User: The target is a GntR family transcriptional regulator from Lachnospiraceae, possibly only one domain of it: MAVINYRDARPIYEQIADHYKQLILSGVMQEDEQMPSVRALAVELATNPNTIQKAYAELTREGFMYTVKGKGNFVAGNPNLMDRKKDELKNRLSEIRKEGAQLGIDMDALWAQTREDN
The starting binder, a nanobody numbered straight along its chain, is: QVQLQESGGGLVQPGGSLRLSCAASGSTSGIVLMGWYRQDPGKGRELVALINSGGRITYAGSVKGRFTISRDNAKNTVYLEMSSLKPEDTAVYYCNAIVRGSGNIFLDFWGQGTQVTVSS

Structure prediction before any mutation:
């Protein structure tokens, strides 16, 4: 089972979250499909249930998953996932631009520099 | 129990082309997703291309328009046709297959990796 790579620099919860994001974005898991239970996945991946809960919290925060109390966790719809992610990125960029503007930084020039470094 | 056998890597000049193959054997009827990842030394694996059992294809932005993934269902083989290769494409390329398990716990299987080197 290679979902978790202990040589990877990413935290284990992030690797688990990325695995399920990939399944959702690739269409393998579709809207309203049920996520594995926290306990079952923790046993299968030989990791702490708290790690799975953290991965699921990440998926929920990013709009990939929703919870129905007493029923479990489920895959959220694809259009909502992309829209939510775009909104999060827009907000973070807006905050960065505000900070730079307060310091008198030319943020368009700074942005151009990041594209060269990438 | 899925085994993946990769082939087709090698050394090529910039602008060149390569075709990678990944043959799946074993319990292949449960495969729901196959594709390619690549890895630079000291970094995590990066998605290159995926194809699901229904034929839906996903490409990383860095390879879109240059790489083509395809599948031969009769042979349980996935291909990656790489064209207009750049030095940045140099990496070990890994085949991946995902099998749906019970309770939507998915099982990952990986090939051994094949080196692609783009150098003048």
């Amino acid at each position: 089972m290679a979902v978790i790579n202990y040589r990877d620099a990413r935290p284990i919860y992030e690797q688990i979250a990325d695995h399920y994001k990939q399944l959702i974005l690739s269409g393998v898991m579709q809207e309203d499909e049920q996520m594995p239970s926290v306990r079952a996945l923790a046993v299968e991946l030989a990791t702490n249930p708290n790690t799975i809960q953290k991965a699921y919290a990440e998926l929920t925060r990013e709009g990939f998953m929703y919870t129905v109390k007493g029923k479990g966790n489920f895959v959220a719809g694809n259009p909502n996932l992309m829209d939510r992610k775009k909104d999060e990125l827009k907000n973070r960029l807006s905050e960065i631009r505000k900070e730079g503007a307060q310091l008198g930084i030319d943020m368009d020039a700074l942005w151009a520099q990041t594209r060269e470094d990438n | 129990q899925v085994q993946l056998q990769e082939s087709g890597g090698g050394l090529v000049q910039p602008g060149g082309s390569l075709r990678l193959s990944c043959a799946a054997s074993g319990s292949t009827s449960g495969i729901v997703l196959m594709g390619w990842y690549r890895q630079d030394p000291g970094k995590g694996r990066e998605l290159v291309a995926l194809i699901n059992s229904g034929g839906r294809i996903t490409y990383a932005g860095s390879v879109k328009g240059r790489f083509t993934i395809s599948r031969d269902n009769a042979k349980n083989t996935v291909y990656l046709e790489m064209s207009s290769l750049k030095p940045e494409d140099t990496a070990v390329y890994y085949c991946n297959a995902i099998v749906r398990g019970s309770g939507n716990i998915f099982l990952d299987f990986w090939g051994q990796g094949t080196q692609v080197t783009v150098s003048s």
How are the structures and the effects of mutations known here?

Model: Both are computed: the structures are models and the effects are judged from the predicted interfaces, with no experiment behind either.

User: Hypothetically, would N104I make this binder worse at binding the target or better?

Model: Worse, by a wide predicted margin, so the starting design remains the template. N104 sits in CDR3. Its backbone hydrogen-bonds to the target's Y20, while its side chain bonds to the backbone of Q34 and rests against M29. With I104 the model finds no placement it can trust, so there are no new contacts to read. A likely reason is that isoleucine's side chain cannot hydrogen-bond to Q34 as asparagine's does.

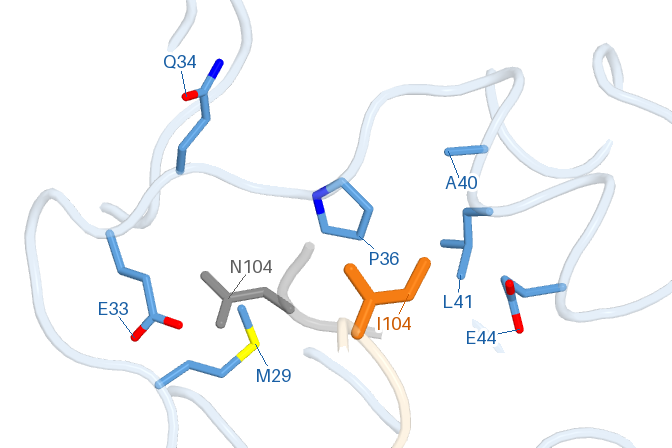
N104I in close-up, with the old side chain in gray, the new one in orange and target residues including M29, Q34 and P36 in blue. Throughout, dashed lines are the polar contacts of just the one model drawn; only those that persist from model to model count as bonds in the text.

User: Would the G30S, L33A, G101L variant outcompete the template for the target?

Model: Yes, plausibly it would; it is predicted to bind better and becomes the new template, carrying all three mutations. In CDR1, L33 lies against the target's S26 and V28, and the smaller A33 only grazes V28. S30, also in CDR1, touches the target no more than G30 did. In CDR3, G101 has no steady contact, whereas L101 lightly meets E44. L50 also lets go of Q22. More contact is lost than gained, so the contacts don't explain the improvement, and it can't be assigned to any one mutation.

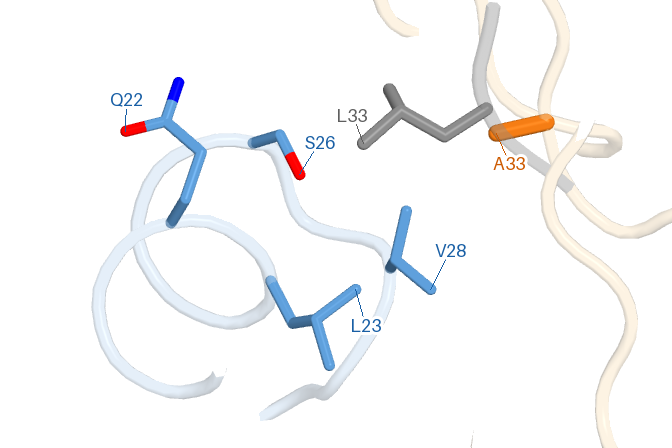
L33A in close-up, near the target's Q22, L23, S26 and V28.

User: Does combining M34R, L101G and F106Y reduce the binder's affinity for the target?

Model: No, the prediction leaves it about where it was, and the template is unchanged. R34 in CDR1 has no steady target contact, like M34 before it. In CDR3, G101 gives up the light touch on E44. F106 lies against Y20, L23, V28 and M29; Y106 leaves Y20 but keeps the other three, and gains contact and a hydrogen bond with E33. N104 loses M29 and L107 loses M1. The tyrosine's added hydroxyl may offset some of these losses, since it allows a polar contact that phenylalanine cannot make.

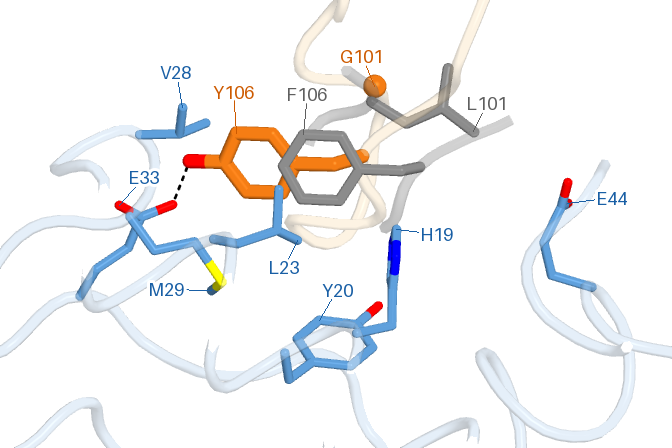
F106Y and L101G in close-up, with target residues including Y20, L23, E33 and E44.

User: Does the R56K, G103E, D108N variant bind the target less well than the template?

Model: No, it is predicted to bind better, and all three mutations carry forward. K56 in CDR2 keeps R56's side-chain hydrogen bond to the backbone of L25 and its contact with S26, but not the one with G27. In CDR3, E103 loses G103's faint touch on M35 and P36. N108 keeps D108's hydrogen bond to H19 and adds a backbone one to A2. Nearby, L101 now rests on E44, N104 reaches P36, and F106 gains a backbone hydrogen bond to H19, though R100 loses its salt bridge with E33. The firmer CDR3 contacts may account for the gain, but the mutations were not separated.

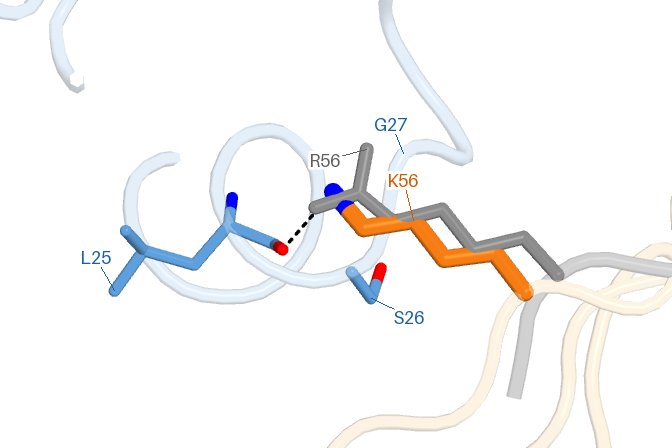
R56K in close-up, beside the target's L25, S26 and G27.

User: Does N104L strengthen how the binder holds onto the target?

Model: No, binding is predicted to get much weaker, and the template stays. In this template N104 bonds through its backbone to Y20 and through its side chain to the backbone of Q34 and M35, while resting on M35 and P36. With L104 the model again gives no dependable pose. Leucine, like isoleucine, is greasy and has no hydrogen-bonding side chain, which probably suits this polar spot poorly.

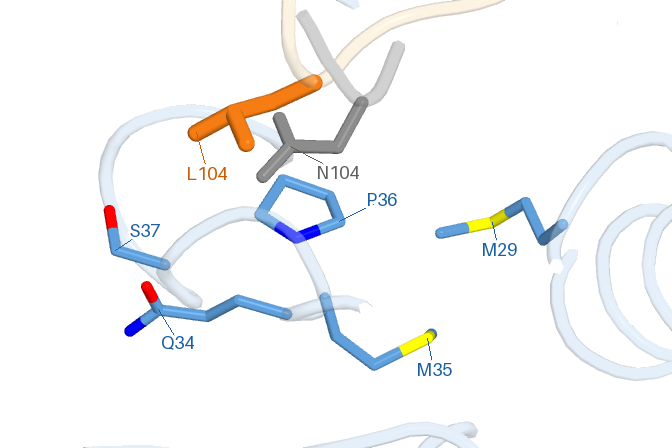
N104L laid onto the earlier design's pose, near the target's M29, Q34, M35, P36 and S37.

User: Determine whether the K56R, I98L, I105L variant retains, exceeds, or falls short of the binding of the template.

Model: It falls far short in the predictions, so the template holds. K56 bonds to the backbone of L25 and touches S26. In CDR3, I98 sits on L23, and I105 lies against P36, L41 and the E44 side chain. None of the replacements can be placed with confidence. All three swaps are chemically mild, so the size of the drop is not explained, and no single one can be blamed.

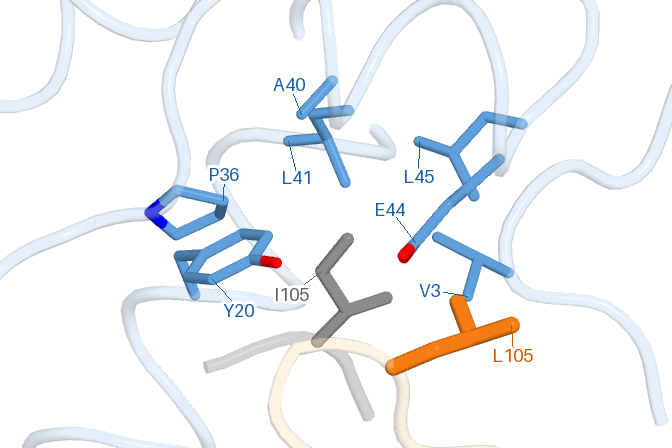
I105L in close-up, with target residues including P36, A40, L41 and E44.

User: Hypothetically, would V32D, I105D and F109M together make this binder worse at binding the target or better?

Model: Worse, and by a large predicted margin; the template is kept. V32 in CDR1 rests on V28, I105 on P36, L41 and E44, and F109, late in CDR3, on M1. The modelled pose is lost, so no new contacts can be described. The likeliest reason is charge: D32 would face greasy V28, and D105 would sit among P36 and L41 and close to E44, which is also negative. The share of each mutation is unknown.

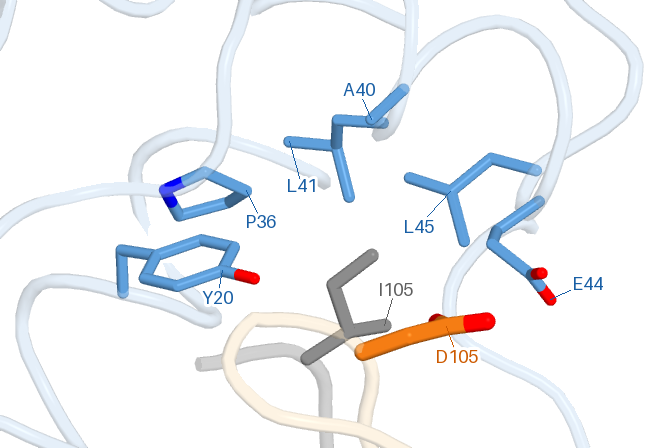
I105D laid onto the earlier design's pose, near the target's P36, A40, L41 and E44.

User: Would the A33Y, I98L, N104S variant outcompete the template for the target?

Model: No, plausibly it would lose, and heavily, so nothing carries forward. A33 only grazes V28, I98 covers L23, and N104 holds Y20, Q34 and M35 by hydrogen bonds. The model reaches no reliable arrangement for Y33, L98 or S104. Serine is polar but shorter than asparagine, so it may not reach the same partners; the bulk of Y33 could equally be at fault.

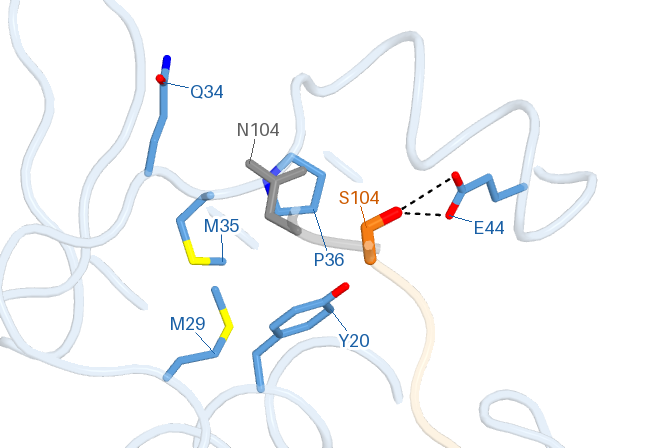
N104S in close-up, with target residues including Y20, Q34, M35 and P36.

User: Does S102P reduce the binder's affinity for the target?

Model: No, it is predicted to raise it, and P102 joins the template. Position 102 is in CDR3 and has no steady target contact with either residue. The changes are nearby: F106 gains a backbone hydrogen bond to Y20 and rests on that residue again, while N104 gives up P36. Proline restricts the backbone, which may help hold the loop in a shape that favors F106.

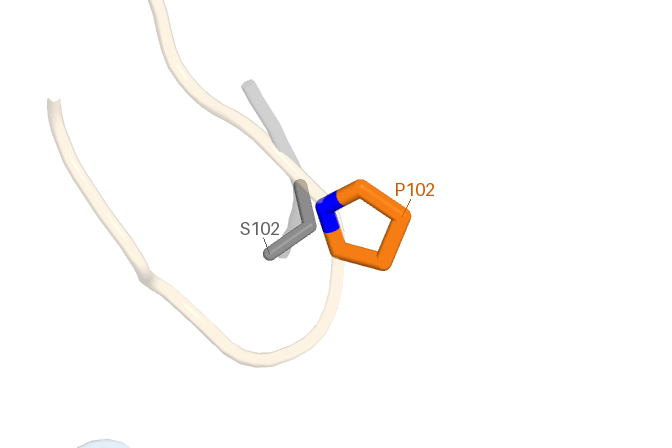
S102P in close-up, where no target residue is close enough to be drawn.

User: Does the A33L, F106H, L107V variant bind the target less well than the template?

Model: Yes, far less well by prediction, and the template stands. L33 does gain contact with S26 and V28, and L50 with Q22. H106 keeps F106's backbone hydrogen bonds to H19 and Y20 and its contact with L23 and M29, but loses Y20 and V28. V107 keeps most of L107's light touches. N104 drops its backbone bond to Y20 and its contact with M29, picking up a hydrogen bond to E33. Histidine is smaller and more polar than phenylalanine, so it may fill this greasy patch less well, though the mutations came together.

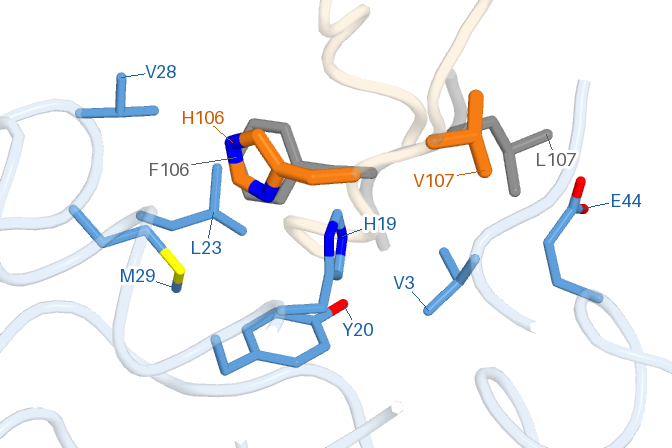
F106H and L107V in close-up, with target residues including H19, Y20, L23, V28 and M29.

User: Does the combination A33D, L50H, N108T strengthen how the binder holds onto the target?

Model: No, binding is predicted to get much weaker, and the template is unchanged. D33 now presses on V28, H50 in CDR2 moves from a light touch on S26 to firmer contact, and T108 stays lightly placed by A2 and H19, adding M1. Yet V32 leaves V28, and the side chains of N52 and K56 lose their hydrogen bonds to the backbone of S26 and L25. A charged aspartate against greasy V28 may be part of the problem.

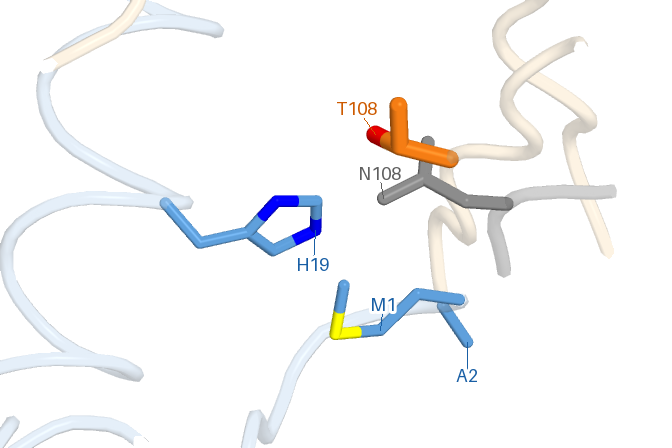
N108T in close-up, beside the target's M1, A2 and H19.

User: Determine whether the A33L, K56R, E103G variant retains, exceeds, or falls short of the binding of the template.

Model: It falls far short in the predictions, so the template stays. L33 gains S26 and V28. R56 keeps the hydrogen bond to the backbone of L25 and the contact with S26, and adds G27. G103 keeps only a faint touch on P36, where E103 also brushed M35, S37 and A40. L101 comes off E44, and F106 loses its backbone bond to Y20. These modest losses don't explain so large a drop.

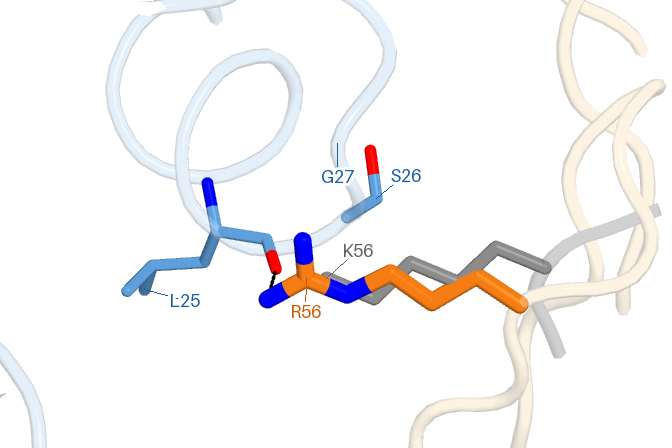
K56R in close-up, beside the target's L25, S26 and G27.

User: Hypothetically, would N52F make this binder worse at binding the target or better?

Model: Much worse, by prediction, and the template is kept. N52 in CDR2 uses its side chain to hydrogen-bond to the backbone of S26. F52 lies on G27 and V28 instead. V32 is displaced from V28, and K56 loses both L25 and S26. I98 gains V28 and N108 gains H19, evidently without making up the difference. Phenylalanine is bulky and its side chain cannot replace the lost hydrogen bond, which probably explains much of the fall.

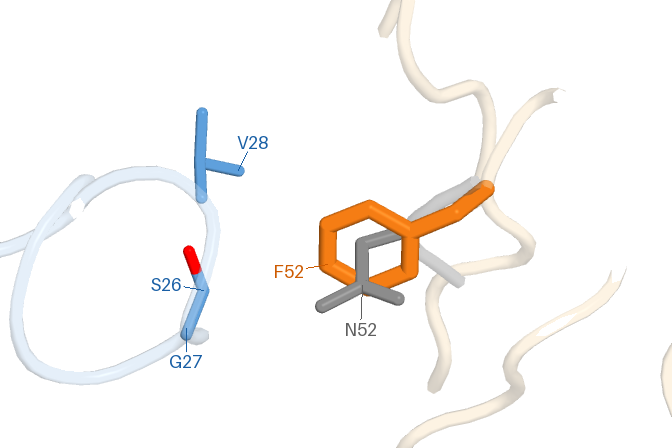
N52F in close-up, beside the target's S26, G27 and V28.

User: Would the N52K, K56R, I98L variant outcompete the template for the target?

Model: No, plausibly it would lose by a wide margin, leaving the template in place. K52 touches V28 but drops the hydrogen bond to S26, and R56 has no steady contact at all. L98 keeps L23 and adds V28, and E103 gains a hydrogen bond to S37, but V32 leaves V28 and F106 leaves Y20. Lysine is polar but longer than asparagine, so it may not fit the short reach to S26; the other mutations could contribute.

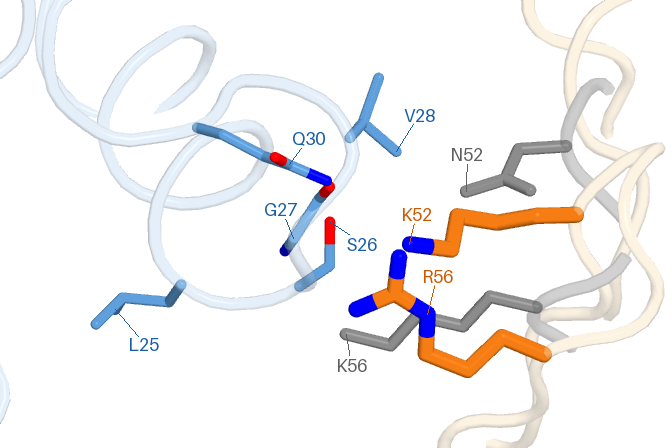
N52K and K56R in close-up, with target residues including L25, S26 and V28.

User: Does the T58V, I98L, N108E variant have reduced affinity for the target?

Model: Yes, the predictions reduce it greatly, and the template remains. V58 in CDR2 sits more firmly on S26 than T58 did, L98 still covers L23, and E108 rests on H19, where N108 made only light contact with A2 and H19. The one clear loss is F106's backbone hydrogen bond to Y20. That seems too little to explain the result, and the mutations can't be told apart.

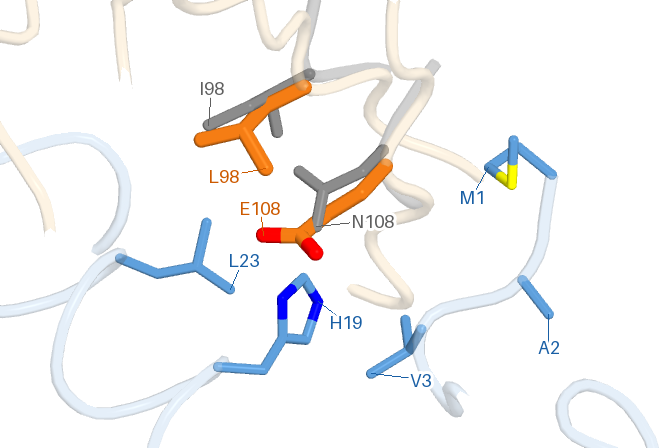
N108E and I98L in close-up, with target residues including A2, H19 and L23.

User: Does the K56P, R100F, N104D variant bind the target less well than the template?

Model: Yes, far less well by prediction, so none of it carries forward. K56 bonds to the backbone of L25; R100 in CDR3 bonds to the backbone of V28 and forms a salt bridge with E33; N104 bonds to Y20 and Q34. The model no longer offers a believable pose. Neither proline nor phenylalanine has a side chain that can hydrogen-bond, so the anchors at 56 and 100 would probably go, but D104 may matter too.

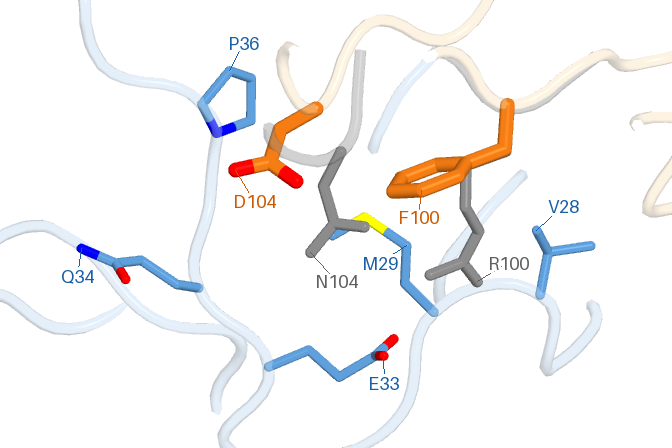
N104D and R100F laid onto the earlier design's pose, with target residues including V28, E33 and Q34.

User: Does E103S strengthen how the binder holds onto the target?

Model: No, binding is predicted to get weaker, plainly but not drastically, and E103 stays in the template. E103 lightly touches M35, P36, S37 and A40; S103 reaches only P36. F106 also loses its backbone hydrogen bond to Y20 and its contact there. Serine is smaller and uncharged, which may leave this part of CDR3 less well supported.

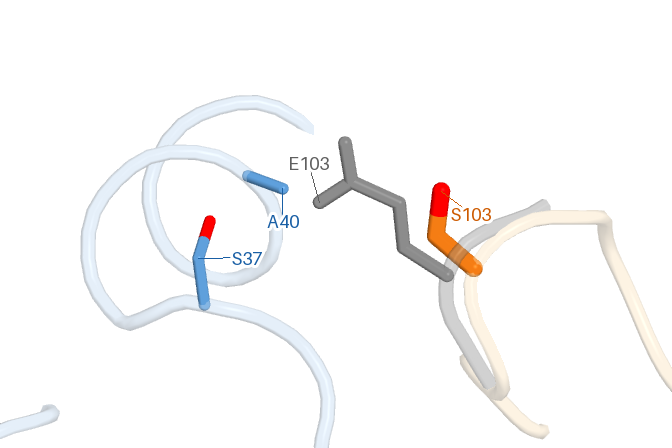
E103S in close-up, beside the target's S37 and A40.

User: Determine whether the E103L variant retains, exceeds, or falls short of the binding of the template.

Model: It falls short, again by a plain predicted margin, and the template is unchanged. L103 keeps only a faint touch on P36, and F106 loses the same hold on Y20 as it does with S103. Leucine is larger than serine, so size alone is unlikely to be the issue; what both lack is glutamate's charge.

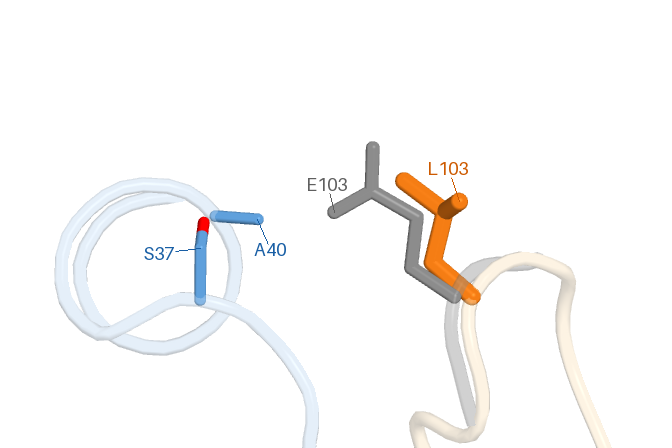
E103L in close-up, beside the target's S37 and A40.

User: Hypothetically, would G54D, K56R and E103G together make this binder worse at binding the target or better?

Model: Neither better nor worse; the prediction is about level, so the template stays. D54 in CDR2 gains a light touch on Q30. R56 gives up L25 and S26 for G27, G103 keeps faint contact with M35 and P36, and V32 leaves V28. The contacts don't show what balances these losses. Losing E103 is evidently not costly in every combination.

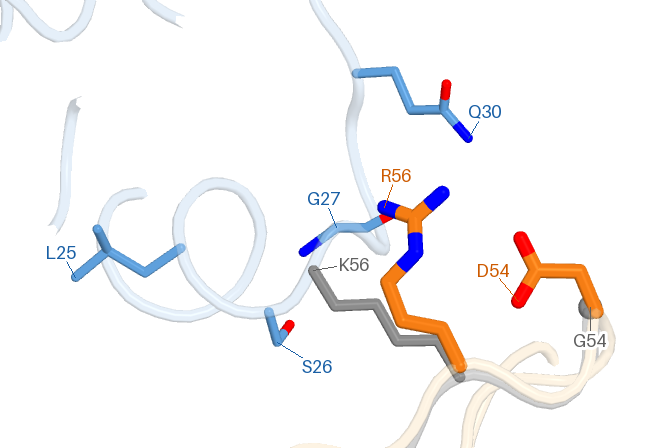
K56R and G54D in close-up, with the target's L25, S26, G27 and Q30.

User: Which design is the best overall, and what does this target want from a binder?

Model: The best is the template that gained S102P, which also carries G30S, L33A, G101L, R56K, G103E and D108N. It is predicted to bind far better than the start: QVQLQESGGGLVQPGGSLRLSCAASGSTSSIVAMGWYRQDPGKGRELVALINSGGKITYAGSVKGRFTISRDNAKNTVYLEMSSLKPEDTAVYYCNAIVRLPENIFLNFWGQGTQVTVSS

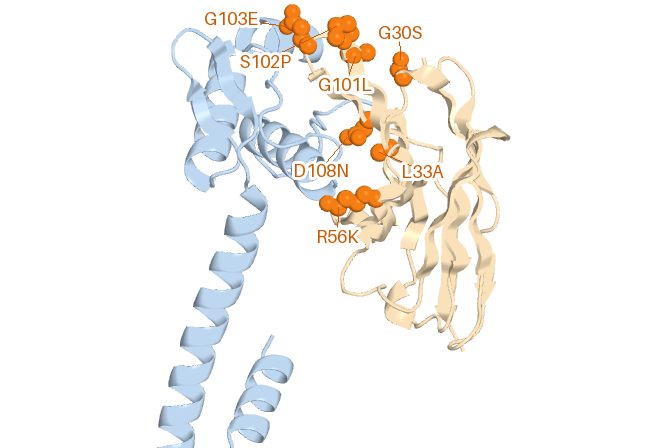
The whole modelled complex, with the target in pale blue, the binder in pale orange and the side chains that differ from the start as orange spheres.

The predictions favor a CDR3 that combines greasy contacts with precise polar ones. Position 104 wants asparagine: isoleucine and leucine each fail alone, and serine and aspartate fail in company. Position 106 wants a large aromatic ring over Y20, L23, V28 and M29; tyrosine is tolerated in one combination, while histidine appears in a poor one. I98 on L23 and I105 by P36, L41 and E44 are best left alone, since every combination that changes them does badly, though neither is tested singly. R100, paired with E33, also looks worth keeping, on thinner evidence.

In CDR2, position 52 wants a short polar side chain that can bond to the backbone of S26; phenylalanine fails alone. Position 56 suits lysine, and arginine can be level in the right company. In CDR1, a small residue at 33 is favored, because leucine, tyrosine and aspartate all appear only in losing combinations, even where they add contact.

Glutamate at 103 is preferred over serine or leucine, and proline at 102 helps without touching the target. What to avoid is acid against the greasy patches around V28 and P36, bulk at 52, and the assumption that more contact means better predicted binding. Whether any of these designs really binds remains unknown.